Student: The target is 8-oxo-dGTP diphosphatase: MEKKHLHIAAGIIRNTQHEIFITQRHADAHMGGVWEFPGGKVEQEETPEQALIRELQEEIGITVIHYDLVKTVEHDFPDRLITLYFFLVDEWENEPFGKEGQLSRWVLQKDLIADEFPPANRSIVALLTA

The starting design is a 64-residue minibinder: GAEEFRRIFFELFEAFEQGREPSPELTREIREAYEFLRRKPDLTYFQMFMFMALGLYLRKIAAQ

Computed backbone of the complex, before any changes:
Amino acid sequence: MEKKHLHIAAGIIRNTQHEIFITQRHADAHMGGVWEFPGGKVEQEETPEQALIRELQEEIGITVIHYDLVKTVEHDFPDRLITLYFFLVDEWENEPFGKEGQLSRWVLQKDLIADEFPPANRSIVALLTA
Amino acid sequence: GAEEFRRIFFELFEAFEQGREPSPELTREIREAYEFLRRKPDLTYFQMFMFMALGLYLRKIAAQ
Repeated sequence: MEKKHLHIAAGIIRNTQHEIFITQRHADAHMGGVWEFPGGKVEQEETPEQALIRELQEEIGITVIHYDLVKTVEHDFPDRLITLYFFLVDEWENEPFGKEGQLSRWVLQKDLIADEFPPANRSIVALLTA
Repeated sequence: GAEEFRRIFFELFEAFEQGREPSPELTREIREAYEFLRRKPDLTYFQMFMFMALGLYLRKIAAQ
């Protein structure tokens, strides 16, 4: 049985003031939140770019116009290889919002705090704040 | 269940944020959650990040 290879596309949505749009899974009142970059799993018959565009429309209501792949991260576990594709999205239509009910905020790129993100995102946060 | 695994993930995350090592009991729960997620045929986006966080922590302590 071959190891499963999962692909995830995530968007770093950056405006002209160099603020980045981040979201938070809706947590109940006694759990703190973890911030994340919006995105999702790349489905069969999709490219990472197609998944990015689809997920950003579904999750935050934007139509992506321009993106660049800026970092790829792999995590190799016994039963799964997981590849994360981080895209800088710097041109889009519509105002982003938590279309699925998630919390959201704009944060200056230099003010991102790596410890507020899951470990798998910390290297991209370090890159963005370097 | 799934709700309990979310709690375990958030407790691990909170420990990291505060610079604390998870307790032995939390570590046992982390192993159980990791094994459950490892066996699921299909993970949601959030569950993938949970799986990675739990797995990276377990790898870290195995190397100590």

How does it sit?

Tutor: Every structure and binding outcome here is computed rather than measured. The binder's first helix lays Phe10 and Phe13 against target Val34 and its surroundings. Its second helix and the following loop make polar contacts with target Lys41, Asp79 and Arg80. Its third helix covers a largely hydrophobic surface including target Ile8, Phe77, Ile82 and Ala120.

Student: Trial 1 changes the binder's aspartate 42 to glutamate, in the loop. Is that a stronger binder or a weaker one?

Tutor: Neither; it is predicted to bind about equally. The longer acid keeps the salt bridge to target Lys41, though binder Leu43 loses its backbone hydrogen bond to that lysine. The start remains the best design so far.

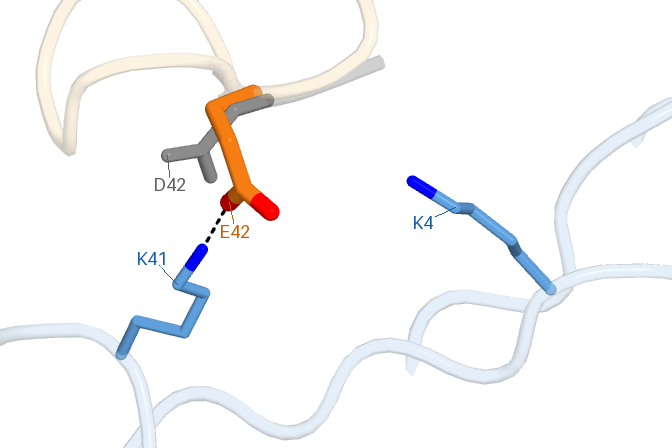
Aspartate 42 to glutamate, with the old side chain gray, the new one orange, and target Lys4 and Lys41 blue. Only one of the repeated predictions is pictured each time, with dashes for its possible hydrogen bonds; the discussion ignores those that don't recur across predictions.

Student: Is trial 2, phenylalanine 13 to arginine in the first helix, a gain or a loss?

Tutor: A predicted loss, so it is dropped. The ring rests against target Val34, Asp115, Glu116 and Phe117, whereas arginine only hydrogen-bonds to the backbone of target Gly33. That probably cannot repay the lost packing.

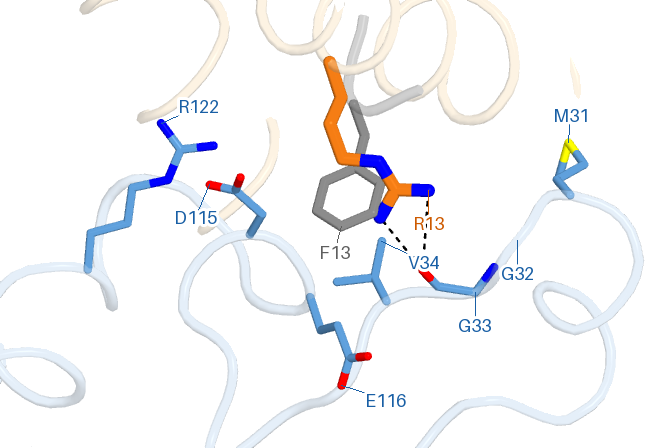
Phenylalanine 13 to arginine, near target Gly33, Val34, Asp115 and Glu116.

Student: What is trial 3, phenylalanine 51 to isoleucine in the third helix, likely to do?

Tutor: Greatly diminish predicted binding. The ring lies against target Phe77, Arg80 and Ile82, and a smaller, branched side chain may not span them. That is an inference, since the variant cannot be placed reliably.

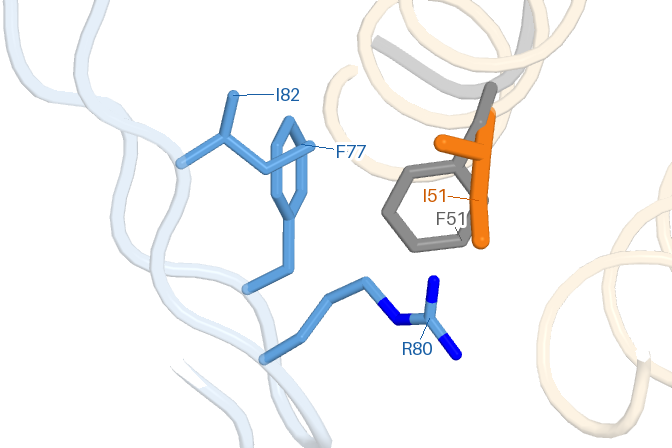
Phenylalanine 51 to isoleucine, near target Phe77, Arg80 and Ile82.

Student: Trial 4 combines leucine 37 to lysine, in the second helix, with leucine 43 to valine, in the loop. Which way does affinity shift?

Tutor: Sharply downward, in the prediction. Originally, their backbones hydrogen-bond to target Arg80 and Lys41 respectively, and binder Leu43 also leans on that arginine. The variant has no dependable pose. Added positive charge or a shortened side chain could be responsible, but neither is tested alone.

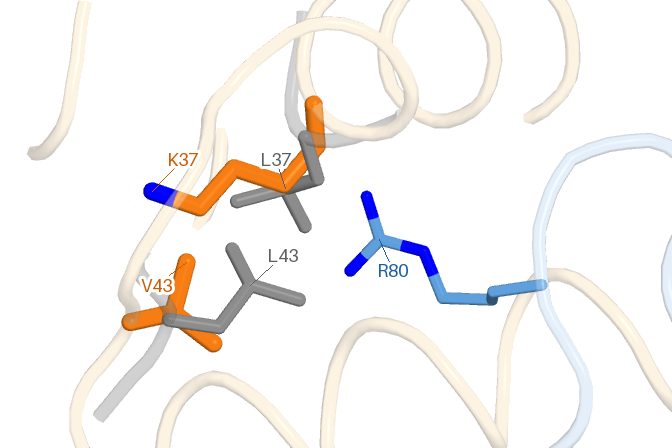
Leucine 37 to lysine and leucine 43 to valine, near target Arg80.

Student: Does trial 5, tyrosine 45 to threonine with leucine 56 to tyrosine, both in the third helix, strengthen or weaken binding?

Tutor: It is predicted to weaken it greatly. Binder Tyr45 fits against target Ile8, Gly39 and Gly40 and hydrogen-bonds to the backbone of Phe37, while binder Leu56 meets target His75 and Phe77. Threonine may be too short or the new tyrosine too bulky; the paired mutations and an uncertain pose leave this open.

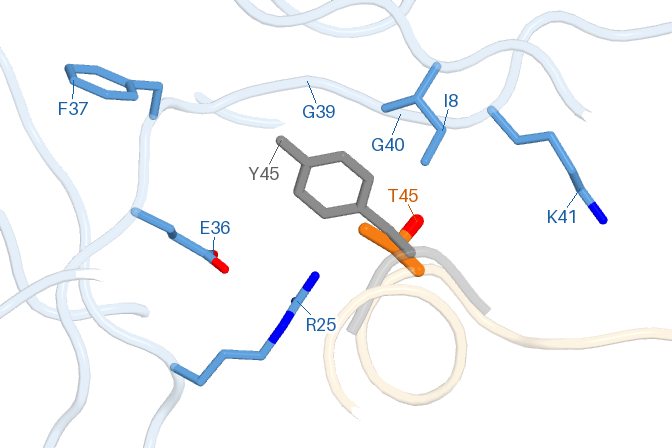
Tyrosine 45 to threonine, laid onto the earlier pose, near target Ile8, Phe37, Gly39 and Gly40.

Student: Suppose glutamate 17 changes to arginine in the first helix, as in trial 6. Is binding predicted to drop?

Tutor: No, to rise. Glutamate has no steady contact, while arginine reaches target Asp115, and a positive charge plausibly suits that acidic neighbor better. Binder Arg6 also gains a salt bridge to target Asp28, although it nears the like-charged target Arg25. This becomes the best design so far.

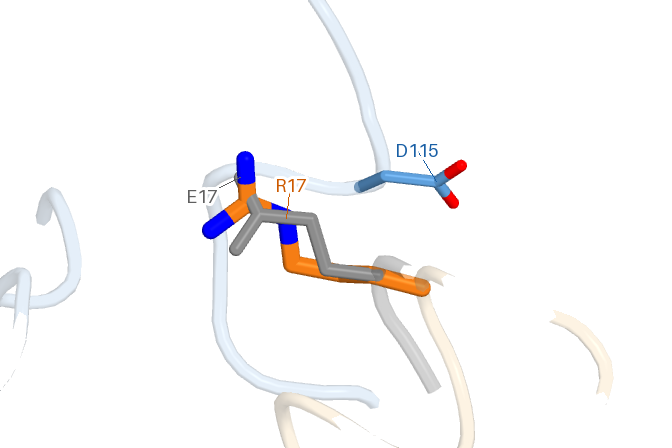
Glutamate 17 to arginine, near target Asp115.

Student: Does trial 7, methionine 52 to isoleucine in the third helix, make a stronger or weaker binder than that?

Tutor: A stronger one, by prediction, and it is carried forward. Isoleucine keeps target His75, Ile82 and Ala120 but gives up Phe77 and Leu84, while binder Met48 shifts from target Lys41 onto Ile82 and Leu84. The less flexible side chain may let the helix settle better.

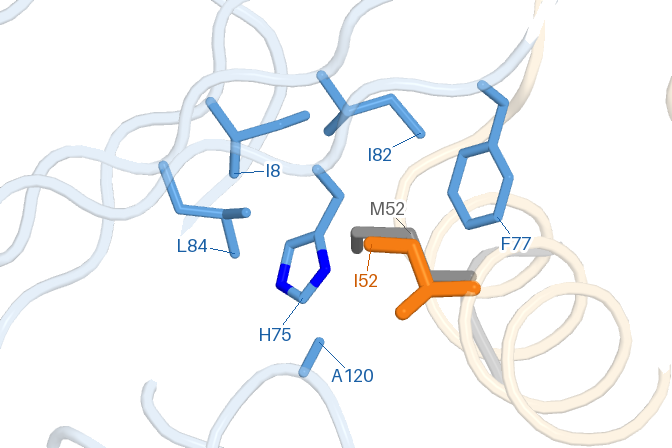
Methionine 52 to isoleucine, near target His75, Phe77, Ile82, Leu84 and Ala120.

Student: Do you read trial 8, phenylalanine 49 to histidine in the same helix, as a gain or a loss?

Tutor: A predicted wash, so phenylalanine stays. It touches target Glu36, Pro118, Ala120 and Asn121, and histidine retains only Pro118. Those other contacts apparently contribute little.

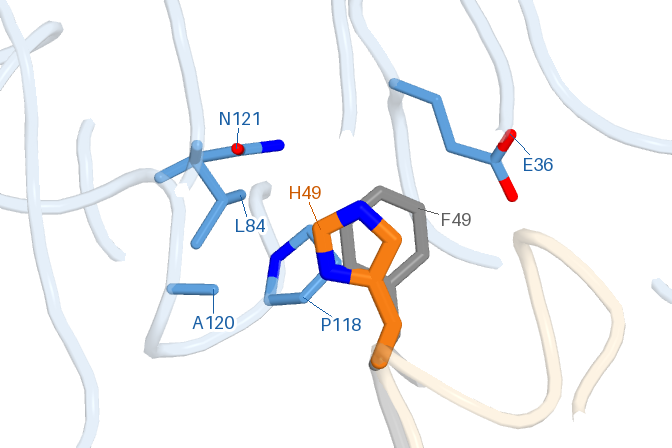
Phenylalanine 49 to histidine, near target Glu36, Pro118, Ala120 and Asn121.

Student: What should trial 9, aspartate 42 to tryptophan, do to binding?

Tutor: It is expected to diminish it severely. The loop loses its salt bridge to target Lys41, and no convincing pose emerges. Since glutamate is tolerated here, the cause could be the missing charge, the ring's bulk, or both.

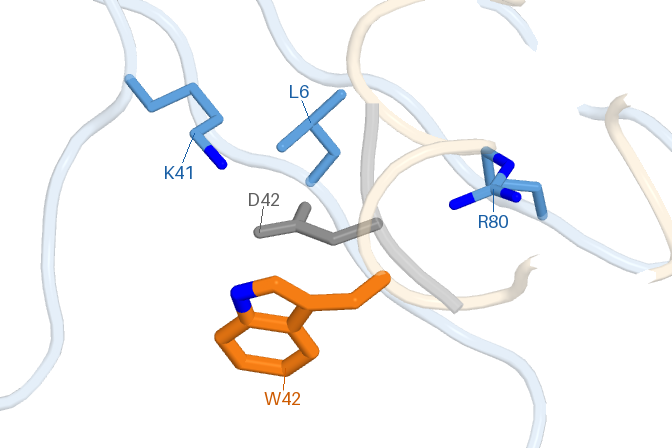
Aspartate 42 to tryptophan, laid onto the earlier pose, near target Leu6, Lys41 and Arg80.

Student: In which direction does trial 10, isoleucine 52 to threonine, move affinity?

Tutor: Neither; predicted affinity is about unchanged. Threonine keeps target His75 and trades Ile82 and Ala120 for Phe77. It branches like isoleucine, so shape may matter more here than being wholly nonpolar. Isoleucine stays.

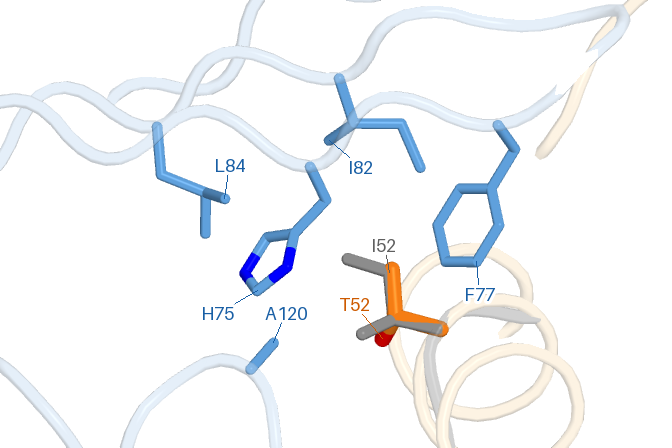
Isoleucine 52 to threonine, near target His75, Phe77, Ile82 and Ala120.

Student: Trial 11 pairs phenylalanine 5 to alanine, in the first helix, with methionine 48 to valine, in the third. Does that strengthen or weaken binding?

Tutor: It is predicted to strengthen it, and both mutations join the best design so far. Position 5 has no steady target contact either way. Valine keeps target Ile8 and Ile82 while releasing Leu6 and Leu84. Binder Phe49 picks up that Leu84, and binder Arg17 leaves target Asp115. A compact residue may fit better at 48, but neither mutation can take the credit alone.

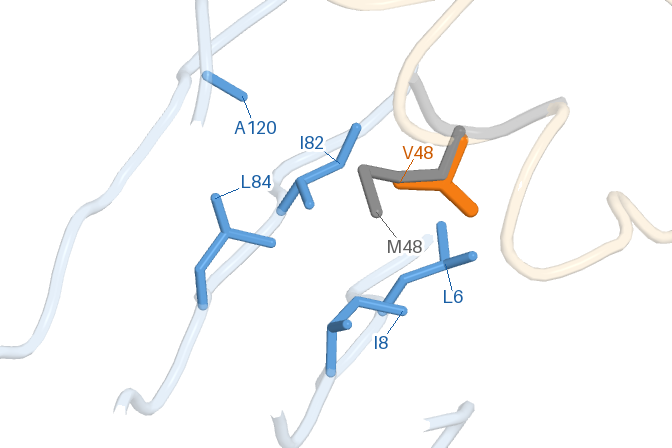
Methionine 48 to valine, near target Leu6, Ile8, Ile82 and Leu84.

Student: With leucine 37 to tyrosine in trial 12, is binding predicted to drop?

Tutor: No, to stay level, so leucine remains. The hydrogen bond to target Arg80 comes from the backbone, which tyrosine supplies too. Binder Phe51 loses touch with that arginine at no evident cost.

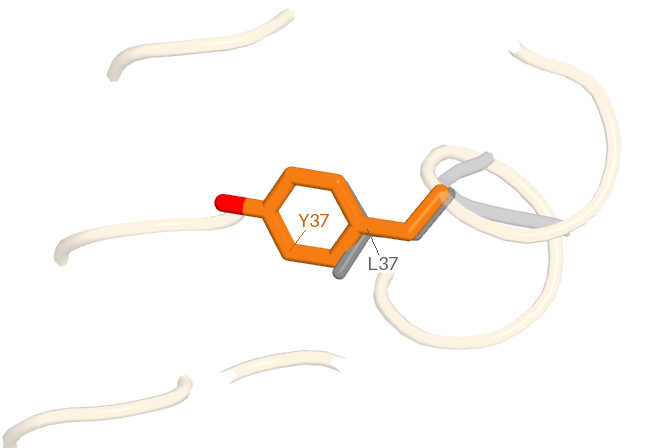
Leucine 37 to tyrosine, with no target residue close enough to draw.

Student: Which describes trial 13, phenylalanine 49 to asparagine: stronger or weaker?

Tutor: Neither; modelled binding is comparable, and the mutation is not kept. Asparagine holds target Pro118 but loses Leu84, Ala120 and Asn121, while the binder's first helix rearranges its contacts and reaches target His26. As with histidine, the phenyl ring seems dispensable.

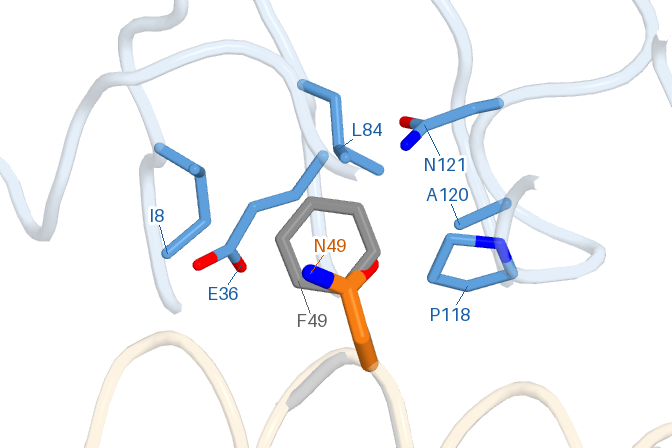
Phenylalanine 49 to asparagine, near target Leu84, Pro118, Ala120 and Asn121.

Student: Is trial 14, phenylalanine 13 to tryptophan with tyrosine 45 to serine, a gain or a loss?

Tutor: A computed loss, so neither is kept. Tryptophan retains target Val34 and Glu116 and adds Gly33, but loses Asp115 and Phe117. Serine only grazes the tyrosine's site and lacks its hydrogen bond to target Phe37. Either change could be at fault.

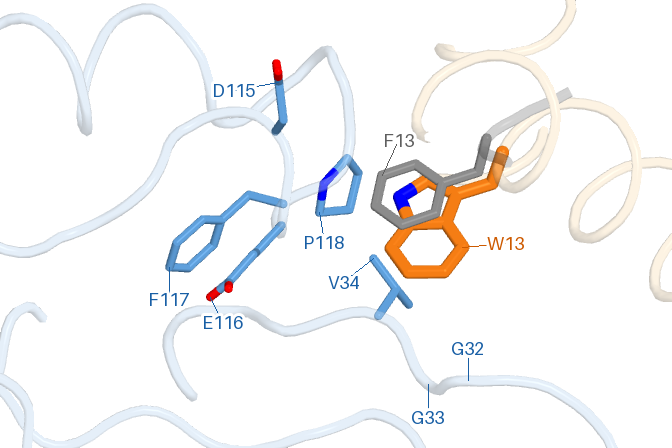
Phenylalanine 13 to tryptophan, near target Gly33, Val34, Asp115, Glu116 and Phe117.

Student: What is trial 15, arginine 59 to glutamate in the third helix, likely to do?

Tutor: Likely nothing to predicted binding. The hydrogen bond to the backbone of target Asp76 disappears, but contact with target Phe77 persists, suggesting that neither that bond nor the positive charge is essential. Arginine stays.

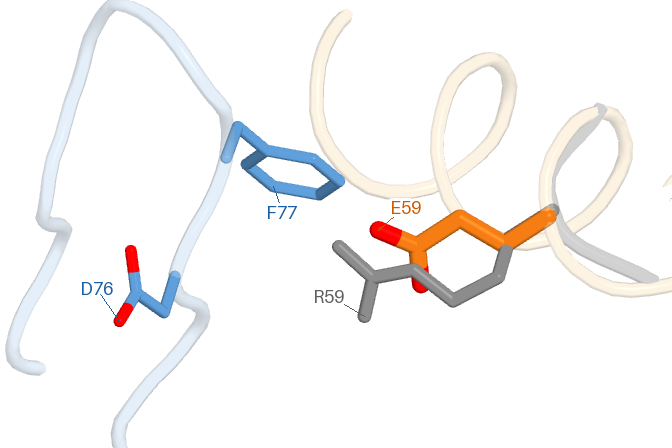
Arginine 59 to glutamate, near target Asp76 and Phe77.

Student: Which way does affinity go in trial 16, phenylalanine 10 to leucine in the first helix?

Tutor: Neither way, by prediction, so phenylalanine stays. The ring covers target Asp28, Met31, Gly33 and Val34, while leucine reaches only Met31. Binder Phe9 gains contact with target Val34, which may compensate.

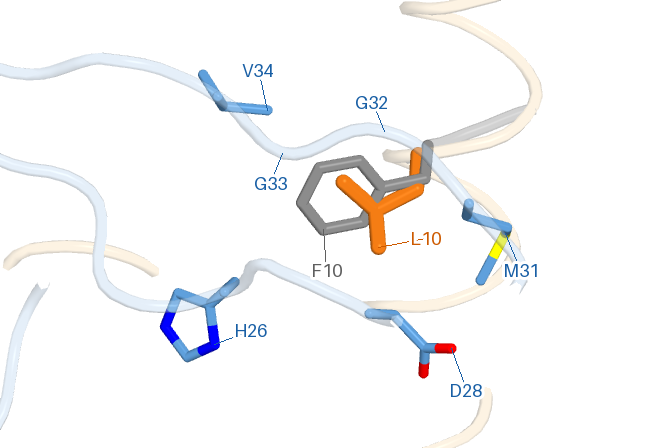
Phenylalanine 10 to leucine, near target Asp28, Met31, Gly33 and Val34.

Student: Does trial 17, arginine 6 to glutamate in that helix, strengthen or weaken binding?

Tutor: Neither; predicted binding stays about the same. Arginine pairs with target Asp28 and contacts Ala27 and Met31, but sits near the positive target Arg25. Glutamate forms a salt bridge with Arg25 instead, so either charge finds a partner. The mutation is not adopted.

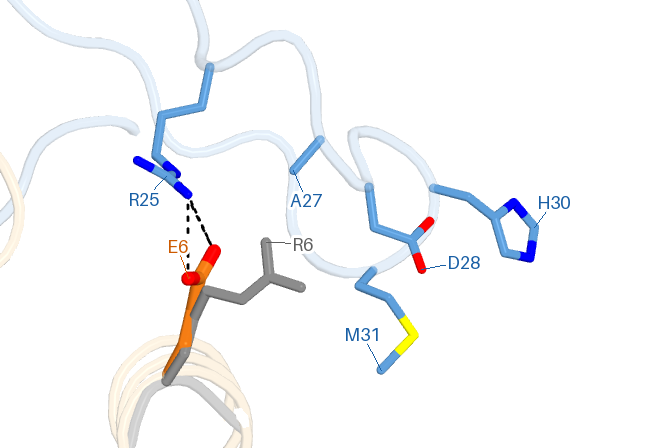
Arginine 6 to glutamate, near target Arg25, Ala27, Asp28 and Met31.

Student: Take phenylalanine 13 to histidine, in trial 18. Is binding predicted to drop?

Tutor: No, to hold level, and phenylalanine stays. Histidine loses the packing on target Asp115 through Phe117, but still rests on Val34 and hydrogen-bonds to the backbone of Asp115. A similarly sized ring may preserve a fit that arginine cannot.

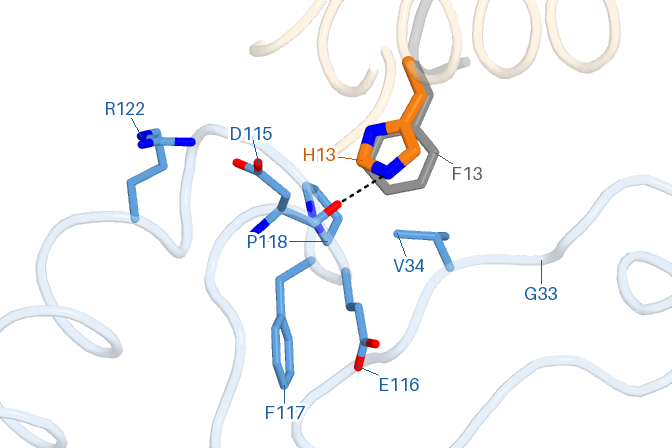
Phenylalanine 13 to histidine, near target Val34, Asp115, Glu116 and Phe117.

Student: Which design is best overall?

Tutor: The one from trial 11, with a confidently modelled interface and far better predicted binding than the start. It carries phenylalanine 5 to alanine, glutamate 17 to arginine, methionine 48 to valine and methionine 52 to isoleucine.

Its sequence is: GAEEARRIFFELFEAFRQGREPSPELTREIREAYEFLRRKPDLTYFQVFMFIALGLYLRKIAAQ

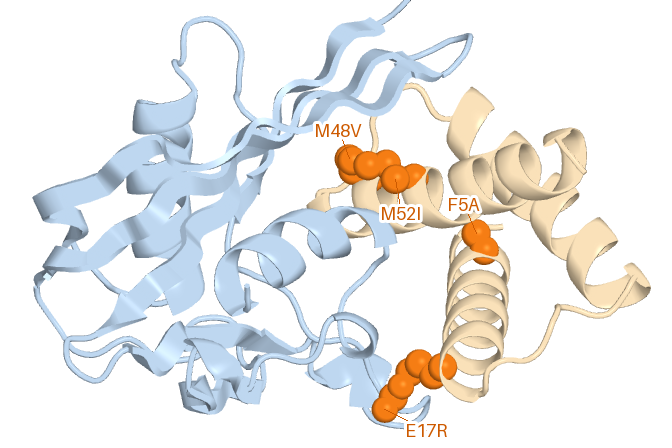
The whole final complex, with the target pale blue, the binder pale orange, and side chains that differ from the start as orange spheres.

Student: So what does this target want from a binder?

Tutor: The predictions favor a third helix fitted closely to the target's strands. That means phenylalanine at binder position 51, a compact branched residue at 52 and, on the weaker evidence of paired mutations, valine at 48 and tyrosine at 45. Elsewhere on the binder, they favor an acid at 42 facing target Lys41, a modest ring at 13 against target Val34, and arginine over glutamate at 17, though its contact comes and goes.

Binder positions 6, 10, 37, 49 and 59 tolerate the single substitutions tried, so a contact alone does not make a side chain essential. The predictions argue against arginine at 13, tryptophan at 42 and isoleucine at 51. They also disfavor lysine at 37 together with valine at 43, and both pairings that put a small polar residue in place of Tyr45.